Side-chain changes in a nanobody against a FeoA domain protein

The target was a FeoA domain protein from Eubacteriales: MRPRSIRRPEKRKEPRRNEGKMMPLTLAEAGEENIIKKIGGKQEVKSHLETLGFVVGGTVTVVNAIGGNVIVNVKESRIAVSREMAQKIMI

The starting nanobody, numbered sequentially along its chain, was: EVQLVESGGGLVQPGGSLTLSCAASGFTVSDRVMAWYRQAPGKKRELVAGILTDGETFYMDSVKGRFTISRDNAKNSVYLQMNSLRAEDTAVYYCATPSISGTRYSIVWGQGTLVTVSS

Folding the sequences together gives this model.
Amino acid sequence: MRPRSIRRPEKRKEPRRNEGKMMPLTLAEAGEENIIKKIGGKQEVKSHLETLGFVVGGTVTVVNAIGGNVIVNVKESRIAVSREMAQKIMI
Amino acid sequence: EVQLVESGGGLVQPGGSLTLSCAASGFTVSDRVMAWYRQAPGKKRELVAGILTDGETFYMDSVKGRFTISRDNAKNSVYLQMNSLRAEDTAVYYCATPSISGTRYSIVWGQGTLVTVSS
């Protein structure tokens, strides 16, 4: 006797990932983990951010802010990033 | 005191156009990321479009090609040109900008302007 209740798992719909959902880190909610989709800016800015640990596909979470800087967790490190630099991290 | 005042909302038919305005005070609009959000009844507020300090723009997928964000530094204002409007665009639209006060990170919101797209 075959079981009749084999249910296919419903496909879990992942959030759409499109240009319309790509936003700068400076608009993220504090405490929300985000995936880095793009690092913008001139090559110098891109290289600097990559040196600090911001890479496409990596995660980043805004923790708080101090003195015009956004404090983030990236690669399990807490880093201060200027508002200017943070806007170039697209999530 | 940072303030944002939206205007330009109204009733429009599907396929129509509308321009929203956001007048900012207490800061210079070119110094911060500026964004439009919207909130439909019973839904969470969602990002619609934004403009970076260097003028680069970004949009949610469902409005890309139909909506255009722009900035007028002389008037210290941001605009959202909305074309080819659909019923699902009905919402209260908010102008927003990030703000850092002491150790708190937050988003500053305007009062909102209602856009109704009705057939």
């Amino acid at each position: 006797m075959r079981p009749r209740s084999i249910r296919r798992p419903e496909k879990r719909k992942e959030p759409r990932r499109n240009e319309g959902k790509m936003m700068p880190l400076t608009l993220a909610e504090a405490g929300e983990e985000n995936i880095i989709k793009k690092i913008g800016g001139k090559q110098e800015v891109k290289s600097h951010l990559e040196t600090l640990g911001f890479v496409v596909g990596g995660t980043v979470t805004v923790v708080n802010a101090i003195g015009g800087n956004v404090i983030v967790n990236v690669k399990e490190s807490r880093i201060a990033v200027s508002r200017e630099m943070a806007q170039k991290i697209m999530i | 005191e940072v303030q944002l005042v939206e205007s330009g909302g109204g009733l429009v038919q599907p396929g129509g156009s509308l321009t929203l305005s956001c007048a900012a005070s207490g800061f210079t609009v070119s110094d911060r990321v500026m964004a439009w959000y919207r909130q439909a009844p019973g839904k969470k507020r969602e990002l619609v479009a934004g403009i970076l300090t260097d003028g680069e723009t970004f949009y949610m997928d469902s409005v890309k090609g139909r909506f255009t964000i722009s900035r007028d530094n002389a008037k210290n204002s941001v605009y959202l040109q909305m074309n080819s409007l659909r019923a699902e665009d009905t919402a209260v639209y908010y102008c927003a900008t990030p703000s850092i006060s002491g150790t708190r990170y937050s988003i500053v919101w305007g009062q909102g302007t209602l856009v109704t797209v009705s057939s």

All structures and outcomes described here came from computational predictions assessed at the interface, and none was measured.

1. The F58->W mutant was predicted to bind far less tightly than the starting design, which remained the running best. In CDR2, F58 had rested against target M23, P24 and L27, a nonpolar patch well suited to a phenyl ring. With tryptophan, the nanobody could not be placed reliably on the target, so crowding by the larger ring was only a possible explanation.

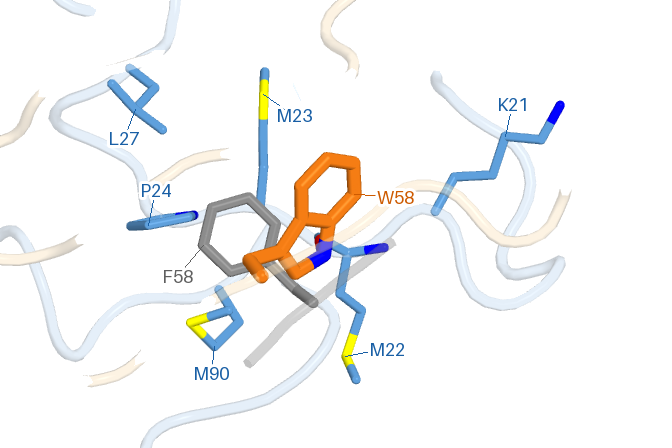
The F58->W change, with the old side chain in gray, the new one in orange, and target residues including M23, P24 and L27 in blue. Throughout, dashed lines are the polar contacts of just the one model drawn; the text goes by what most predictions agree on, which may be fewer bonds.

2. R104->K, in CDR3, was judged likely to benefit binding and was carried forward. The arginine had made no consistent contact with the target, and the lysine only grazed target A65. Both side chains are positively charged, and so slight a contact did not explain the gain.

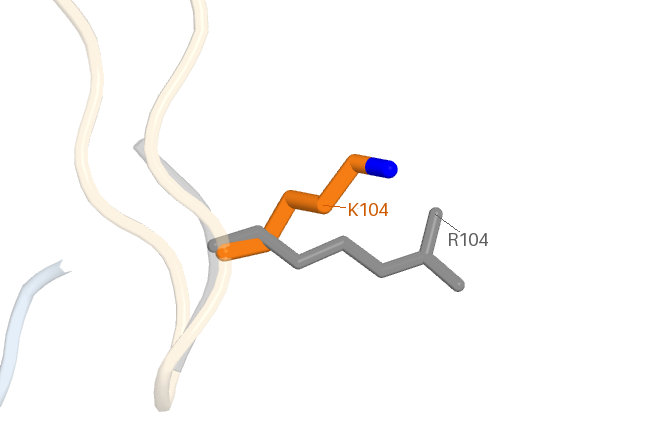
The R104->K change, with no target residue near enough to be drawn.

3. When T103->G was introduced into the running best, predicted binding declined, and the change was dropped. A hydrogen bond between the backbones of this CDR3 residue and target A65 gave way to a backbone hydrogen bond with target N64. Glycine may have made the loop more flexible and so costlier to order against the target.

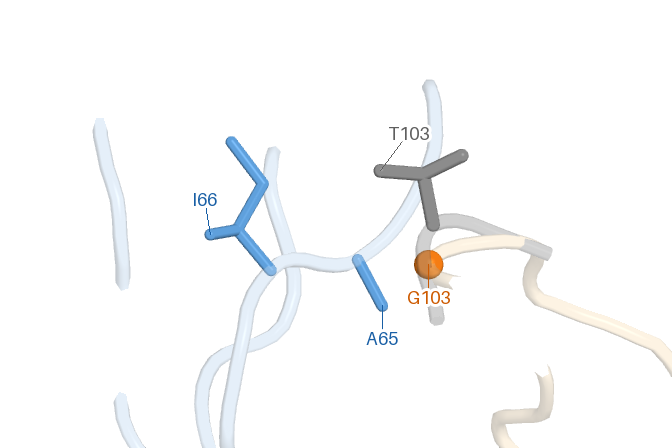
The T103->G change beside target A65 and I66.

4. For I100->Q together with T103->Q, the predicted outcome was a gain of affinity, and this mutant became the running best. In CDR3, I100 had lain against target A65, G68 and R83, whereas Q100 kept only A65. Q103 gave up the backbone bond to target A65 and merely brushed target N64, A65 and I66. Polar amides may have suited a partly exposed loop, but the sparser contacts did not account for the gain, and neither change could be credited alone.

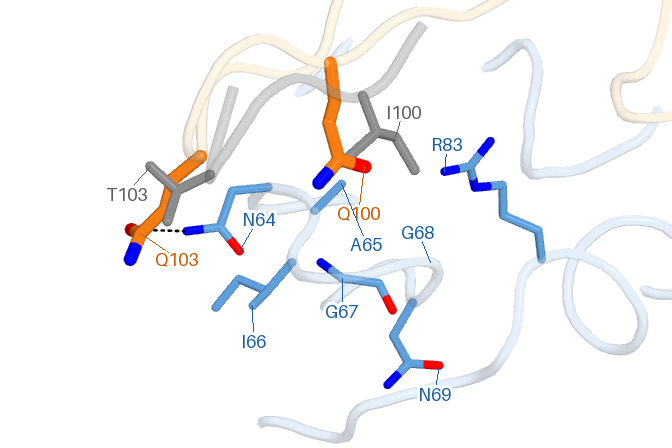
The I100->Q and T103->Q changes beside target residues N64 through N69 and R83.

5. With V33->M, the binder was expected to bind far less tightly, and valine was kept. In CDR1, V33 had sat against target L27, and methionine reached target P24 as well. Although binder Q100 gained a hydrogen bond to the backbone of target G68, binder A35, L52 and F58 lost contact with target L27, P24 and M23, respectively. The longer side chain appeared to displace its neighbors from the nonpolar patch.

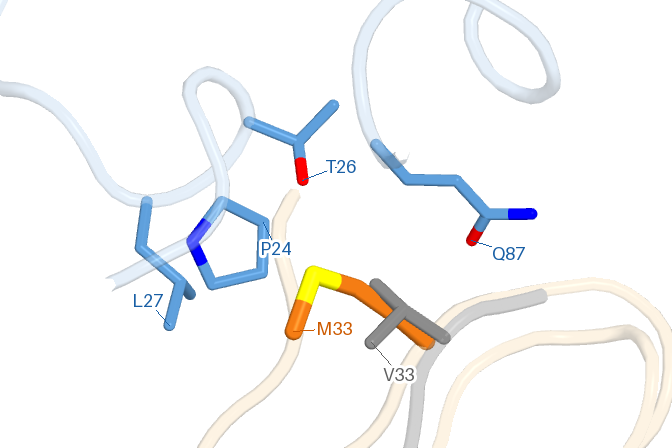
The V33->M change among target P24, T26, L27 and Q87.

6. The mutant combining V33->M and F58->V was predicted to bind much less tightly than the running best and was set aside. Both original residues had touched target L27, with F58 also covering target M23 and P24, but the mutant gave no trustworthy model of the complex. A smaller side chain at position 58 evidently did not compensate for a longer one at 33.

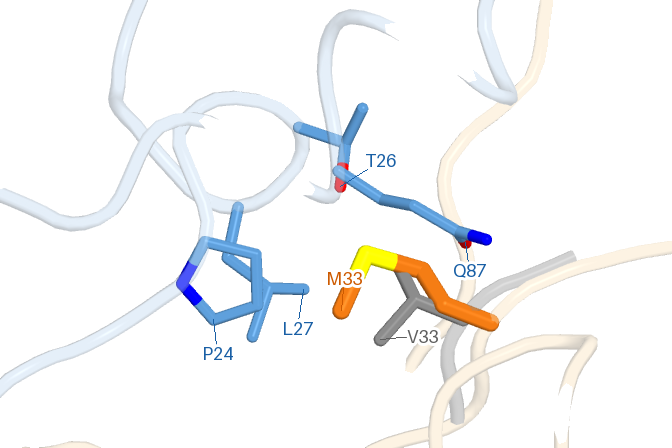
The V33->M change of the double mutant, with target P24, T26, L27 and Q87.

7. T53->S with P98->V was likely to be strongly detrimental to binding, and neither was retained. In CDR2, T53 had nestled against target Q87 and hydrogen-bonded to it through both backbone and side chain, while P98 in CDR3 had met target L27. Serine lacks threonine's methyl group, and valine lacks the ring by which proline restrains a backbone. Either loss could have mattered, but the mutant's binding arrangement was too uncertain to interpret.

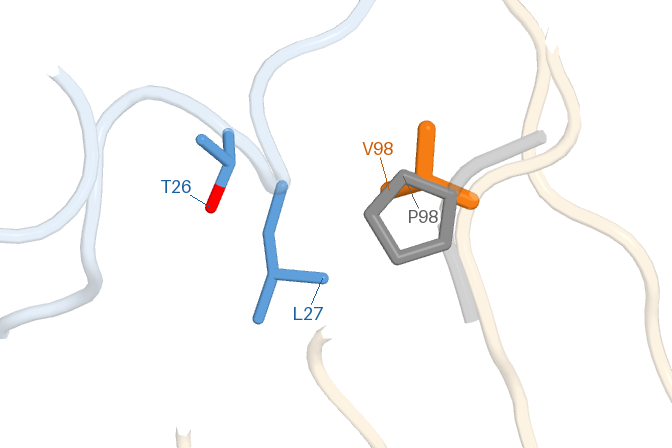
The P98->V change of the double mutant, beside target T26 and L27.

8. When P98->Y was introduced on its own, modelled binding weakened, so proline stayed. The tyrosine lay against target T26 and R83 instead of L27, and binder A35 and F58 also lost their hold on that leucine. The new contacts apparently could not repay the loosened packing around target L27.

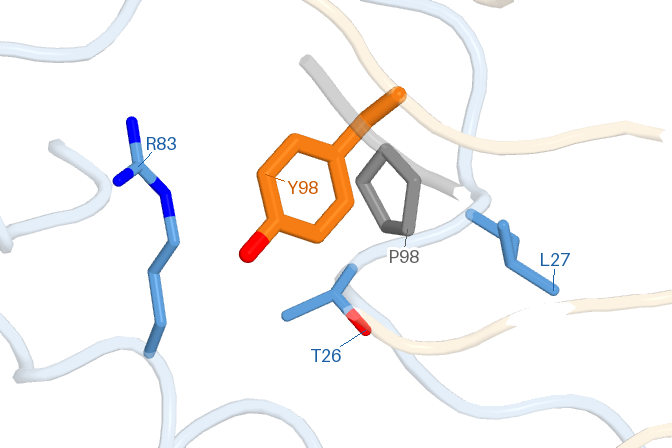
The P98->Y change with target T26, L27 and R83.

9. For R32->Y, in CDR1, the prediction was higher affinity, and the change joined the running best. R32 had placed a positive charge near that of R83, in a target helix. Tyrosine instead packed against this arginine, and neighboring binder D31 gained a backbone hydrogen bond to it. The benefit plausibly came from replacing charge repulsion with a neutral aromatic ring, a common partner for arginine.

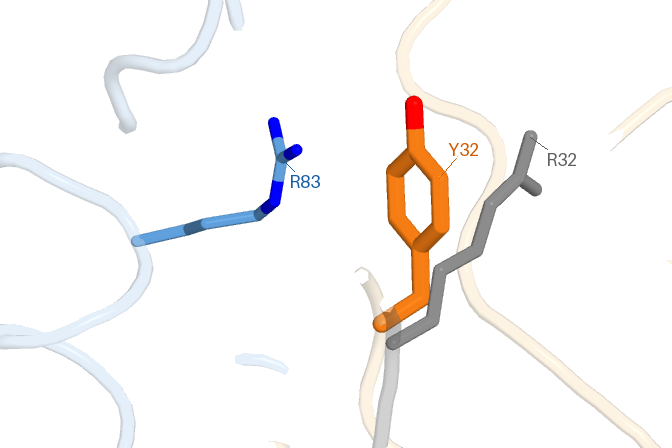
The R32->Y change beside target R83.

10. With Y105->H, the binder was expected to bind about as tightly as before, and the running best kept its tyrosine. In CDR3, Y105 had hydrogen-bonded to the backbone of target T26 and covered target A30, V62, N64 and A65. Histidine bonded to the backbones of target T26 and A28 and lay against target T26, V62 and N64, while binder V33 added contacts with target P24 and Q87. Either ring seemed able to supply the mix of packing and hydrogen bonding accepted here.

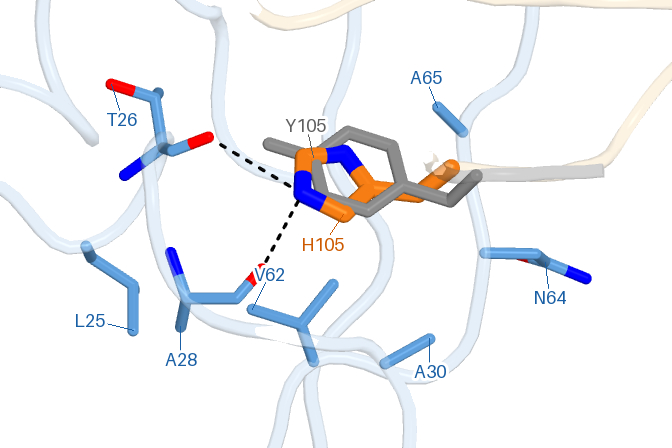
The Y105->H change among target residues including T26, A28, A30, V62, N64 and A65.

11. The Q100->Y mutant was predicted to bind less tightly than the running best and was not kept. Glutamine had only skimmed target A65 and R83, whereas tyrosine pressed against both and against target T26 and V70. Binder V33 also reached target Q87, and binder Q103 and Y105 gained hydrogen bonds to target N64 and A28, respectively. These richer contacts did not explain the loss.

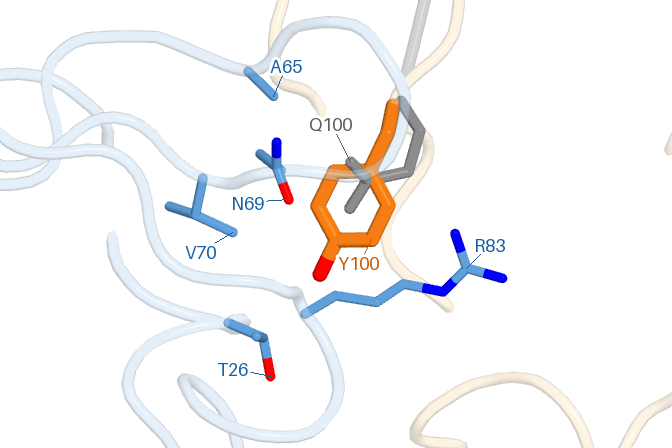
The Q100->Y change with target T26, A65, N69, V70 and R83.

12. T53->N was judged likely to harm binding severely, and the running best stood. Threonine had both packed against and hydrogen-bonded to target Q87, whereas asparagine yielded no dependable placement of the binder. Although also polar, its amide may have been unable to reproduce the geometry of the short, branched threonine.

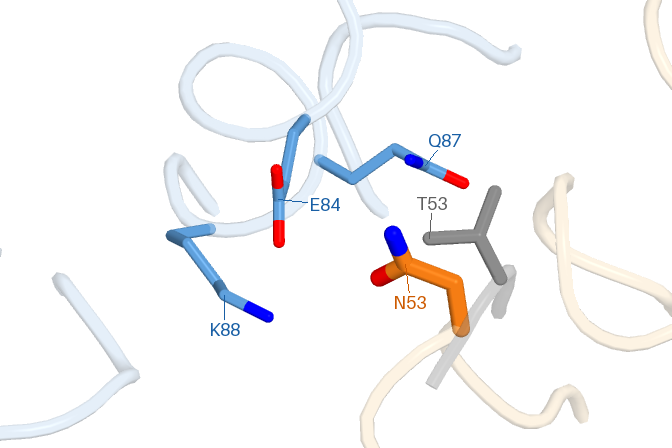
The T53->N change beside target E84, Q87 and K88.

13. When T53->A was introduced, predicted binding fell sharply, and threonine was again retained. Alanine, which has no hydroxyl, scarcely reached target Q87. Binder Y105 gained packing against target T26, but binder D31 lost its bond to target R83, A35 its contact with target L27, and E56 its salt bridge to target K88. This suggested that T53 helped seat the nanobody along that helix.

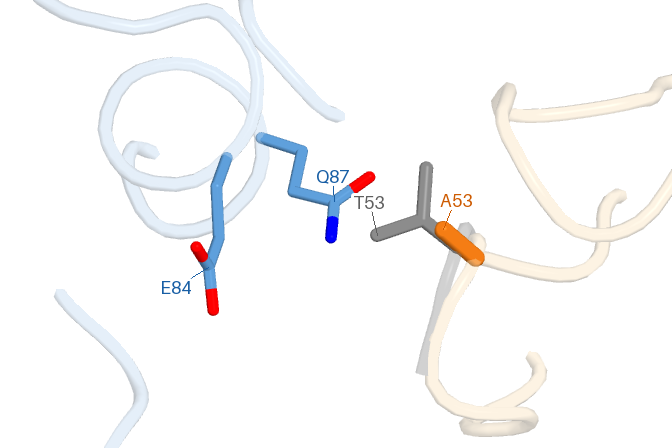
The T53->A change beside target E84 and Q87.

14. For Q100->L, the predicted outcome was a large loss of affinity, and glutamine stayed. Leucine replaced light contacts with target A65 and R83 by packing against R83, while binder V33 gained contact with target Q87 and Y105 bonded to the backbone of target A28. The contacts gave no clear cause, although the result, like that for tyrosine, fitted a preference for a flexible polar side chain here.

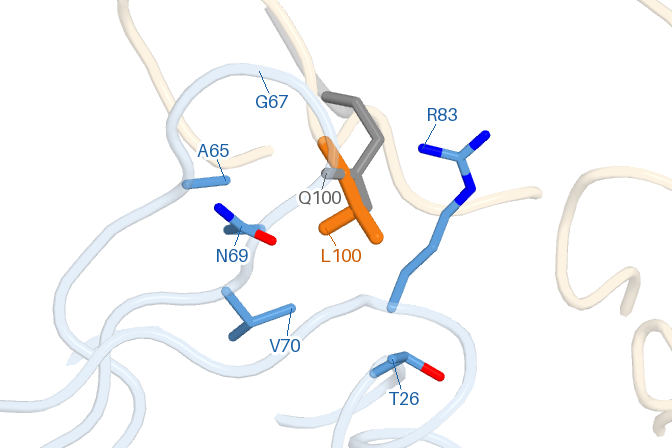
The Q100->L change among target residues including T26, A65, V70 and R83.

15. With K104->A, the binder was expected to bind much less tightly, so lysine was kept. K104 had lightly touched target N64, and alanine made no lasting contact. Binder D31 lost its backbone bond to target R83, although V33 gained packing against target Q87 and Y105 a bond to target A28. The local contacts did not explain so large an effect, which might have involved charge or loop shape.

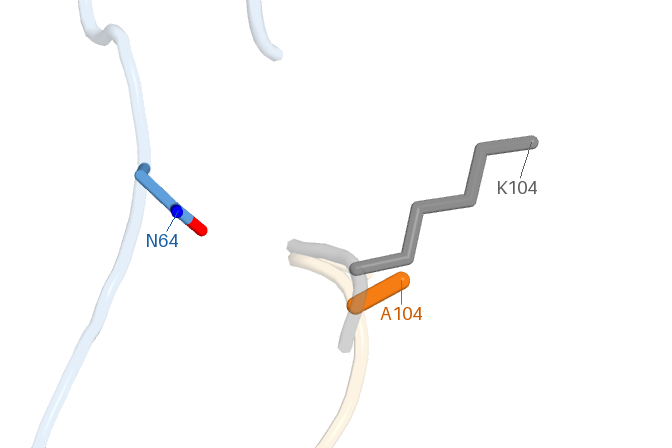
The K104->A change beside target N64.

16. I107->V, in CDR3, was likely to be highly detrimental to binding and was not adopted. Isoleucine had packed against target L27, which valine, shorter by one carbon, hardly reached. Binder Y105 gained contact with target T26, but this apparently did not offset the looser fit around the leucine.

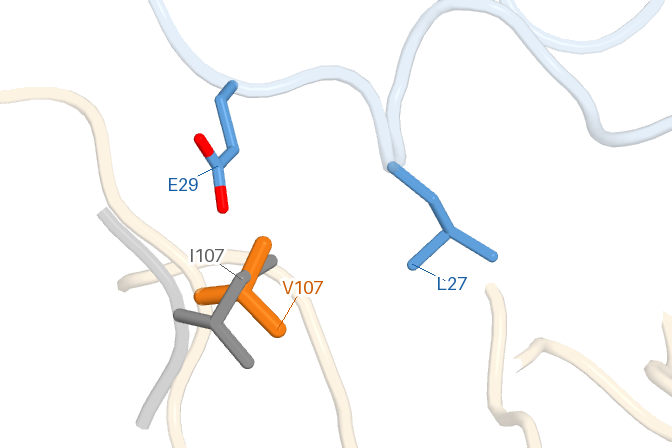
The I107->V change beside target L27 and E29.

The best design overall carried R32->Y, I100->Q, T103->Q and R104->K. It was predicted to bind far better than the starting nanobody, although its interface was modelled with only moderate confidence.

Its sequence was: EVQLVESGGGLVQPGGSLTLSCAASGFTVSDYVMAWYRQAPGKKRELVAGILTDGETFYMDSVKGRFTISRDNAKNSVYLQMNSLRAEDTAVYYCATPSQSGQKYSIVWGQGTLVTVSS

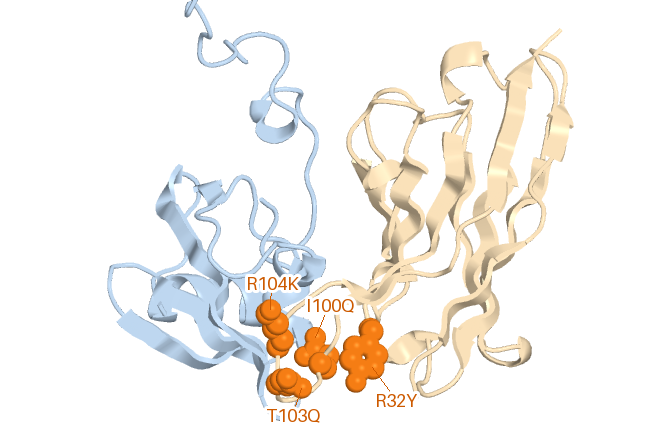
The final complex, with the target in pale blue, the binder in pale orange, and the side chains that differ from the start as orange spheres.

Taken together, the predictions favored a closely fitted nonpolar surface over target M23, P24 and especially L27. Binder V33, A35, F58, P98 and I107 surrounded that leucine, while L47 and L52 met target M23 and P24, respectively. Along the target helix bearing R83, Q87 and K88, the favored binder offered a neutral aromatic ring at 32, threonine at 53, and acidic residues at 54 and 56, although the acids were never varied. In CDR3, the predictions favored a hydrogen-bonding ring at 105, either tyrosine or histidine, lysine at 104, and glutamine at 100, accompanied by glutamine at 103.

The predictions argued against resizing the side chains around target L27, replacing binder T53, or placing a positive charge at binder position 32. They also disfavored glycine at 103, alanine at 104, and leucine or tyrosine at 100, even where such a change added contacts.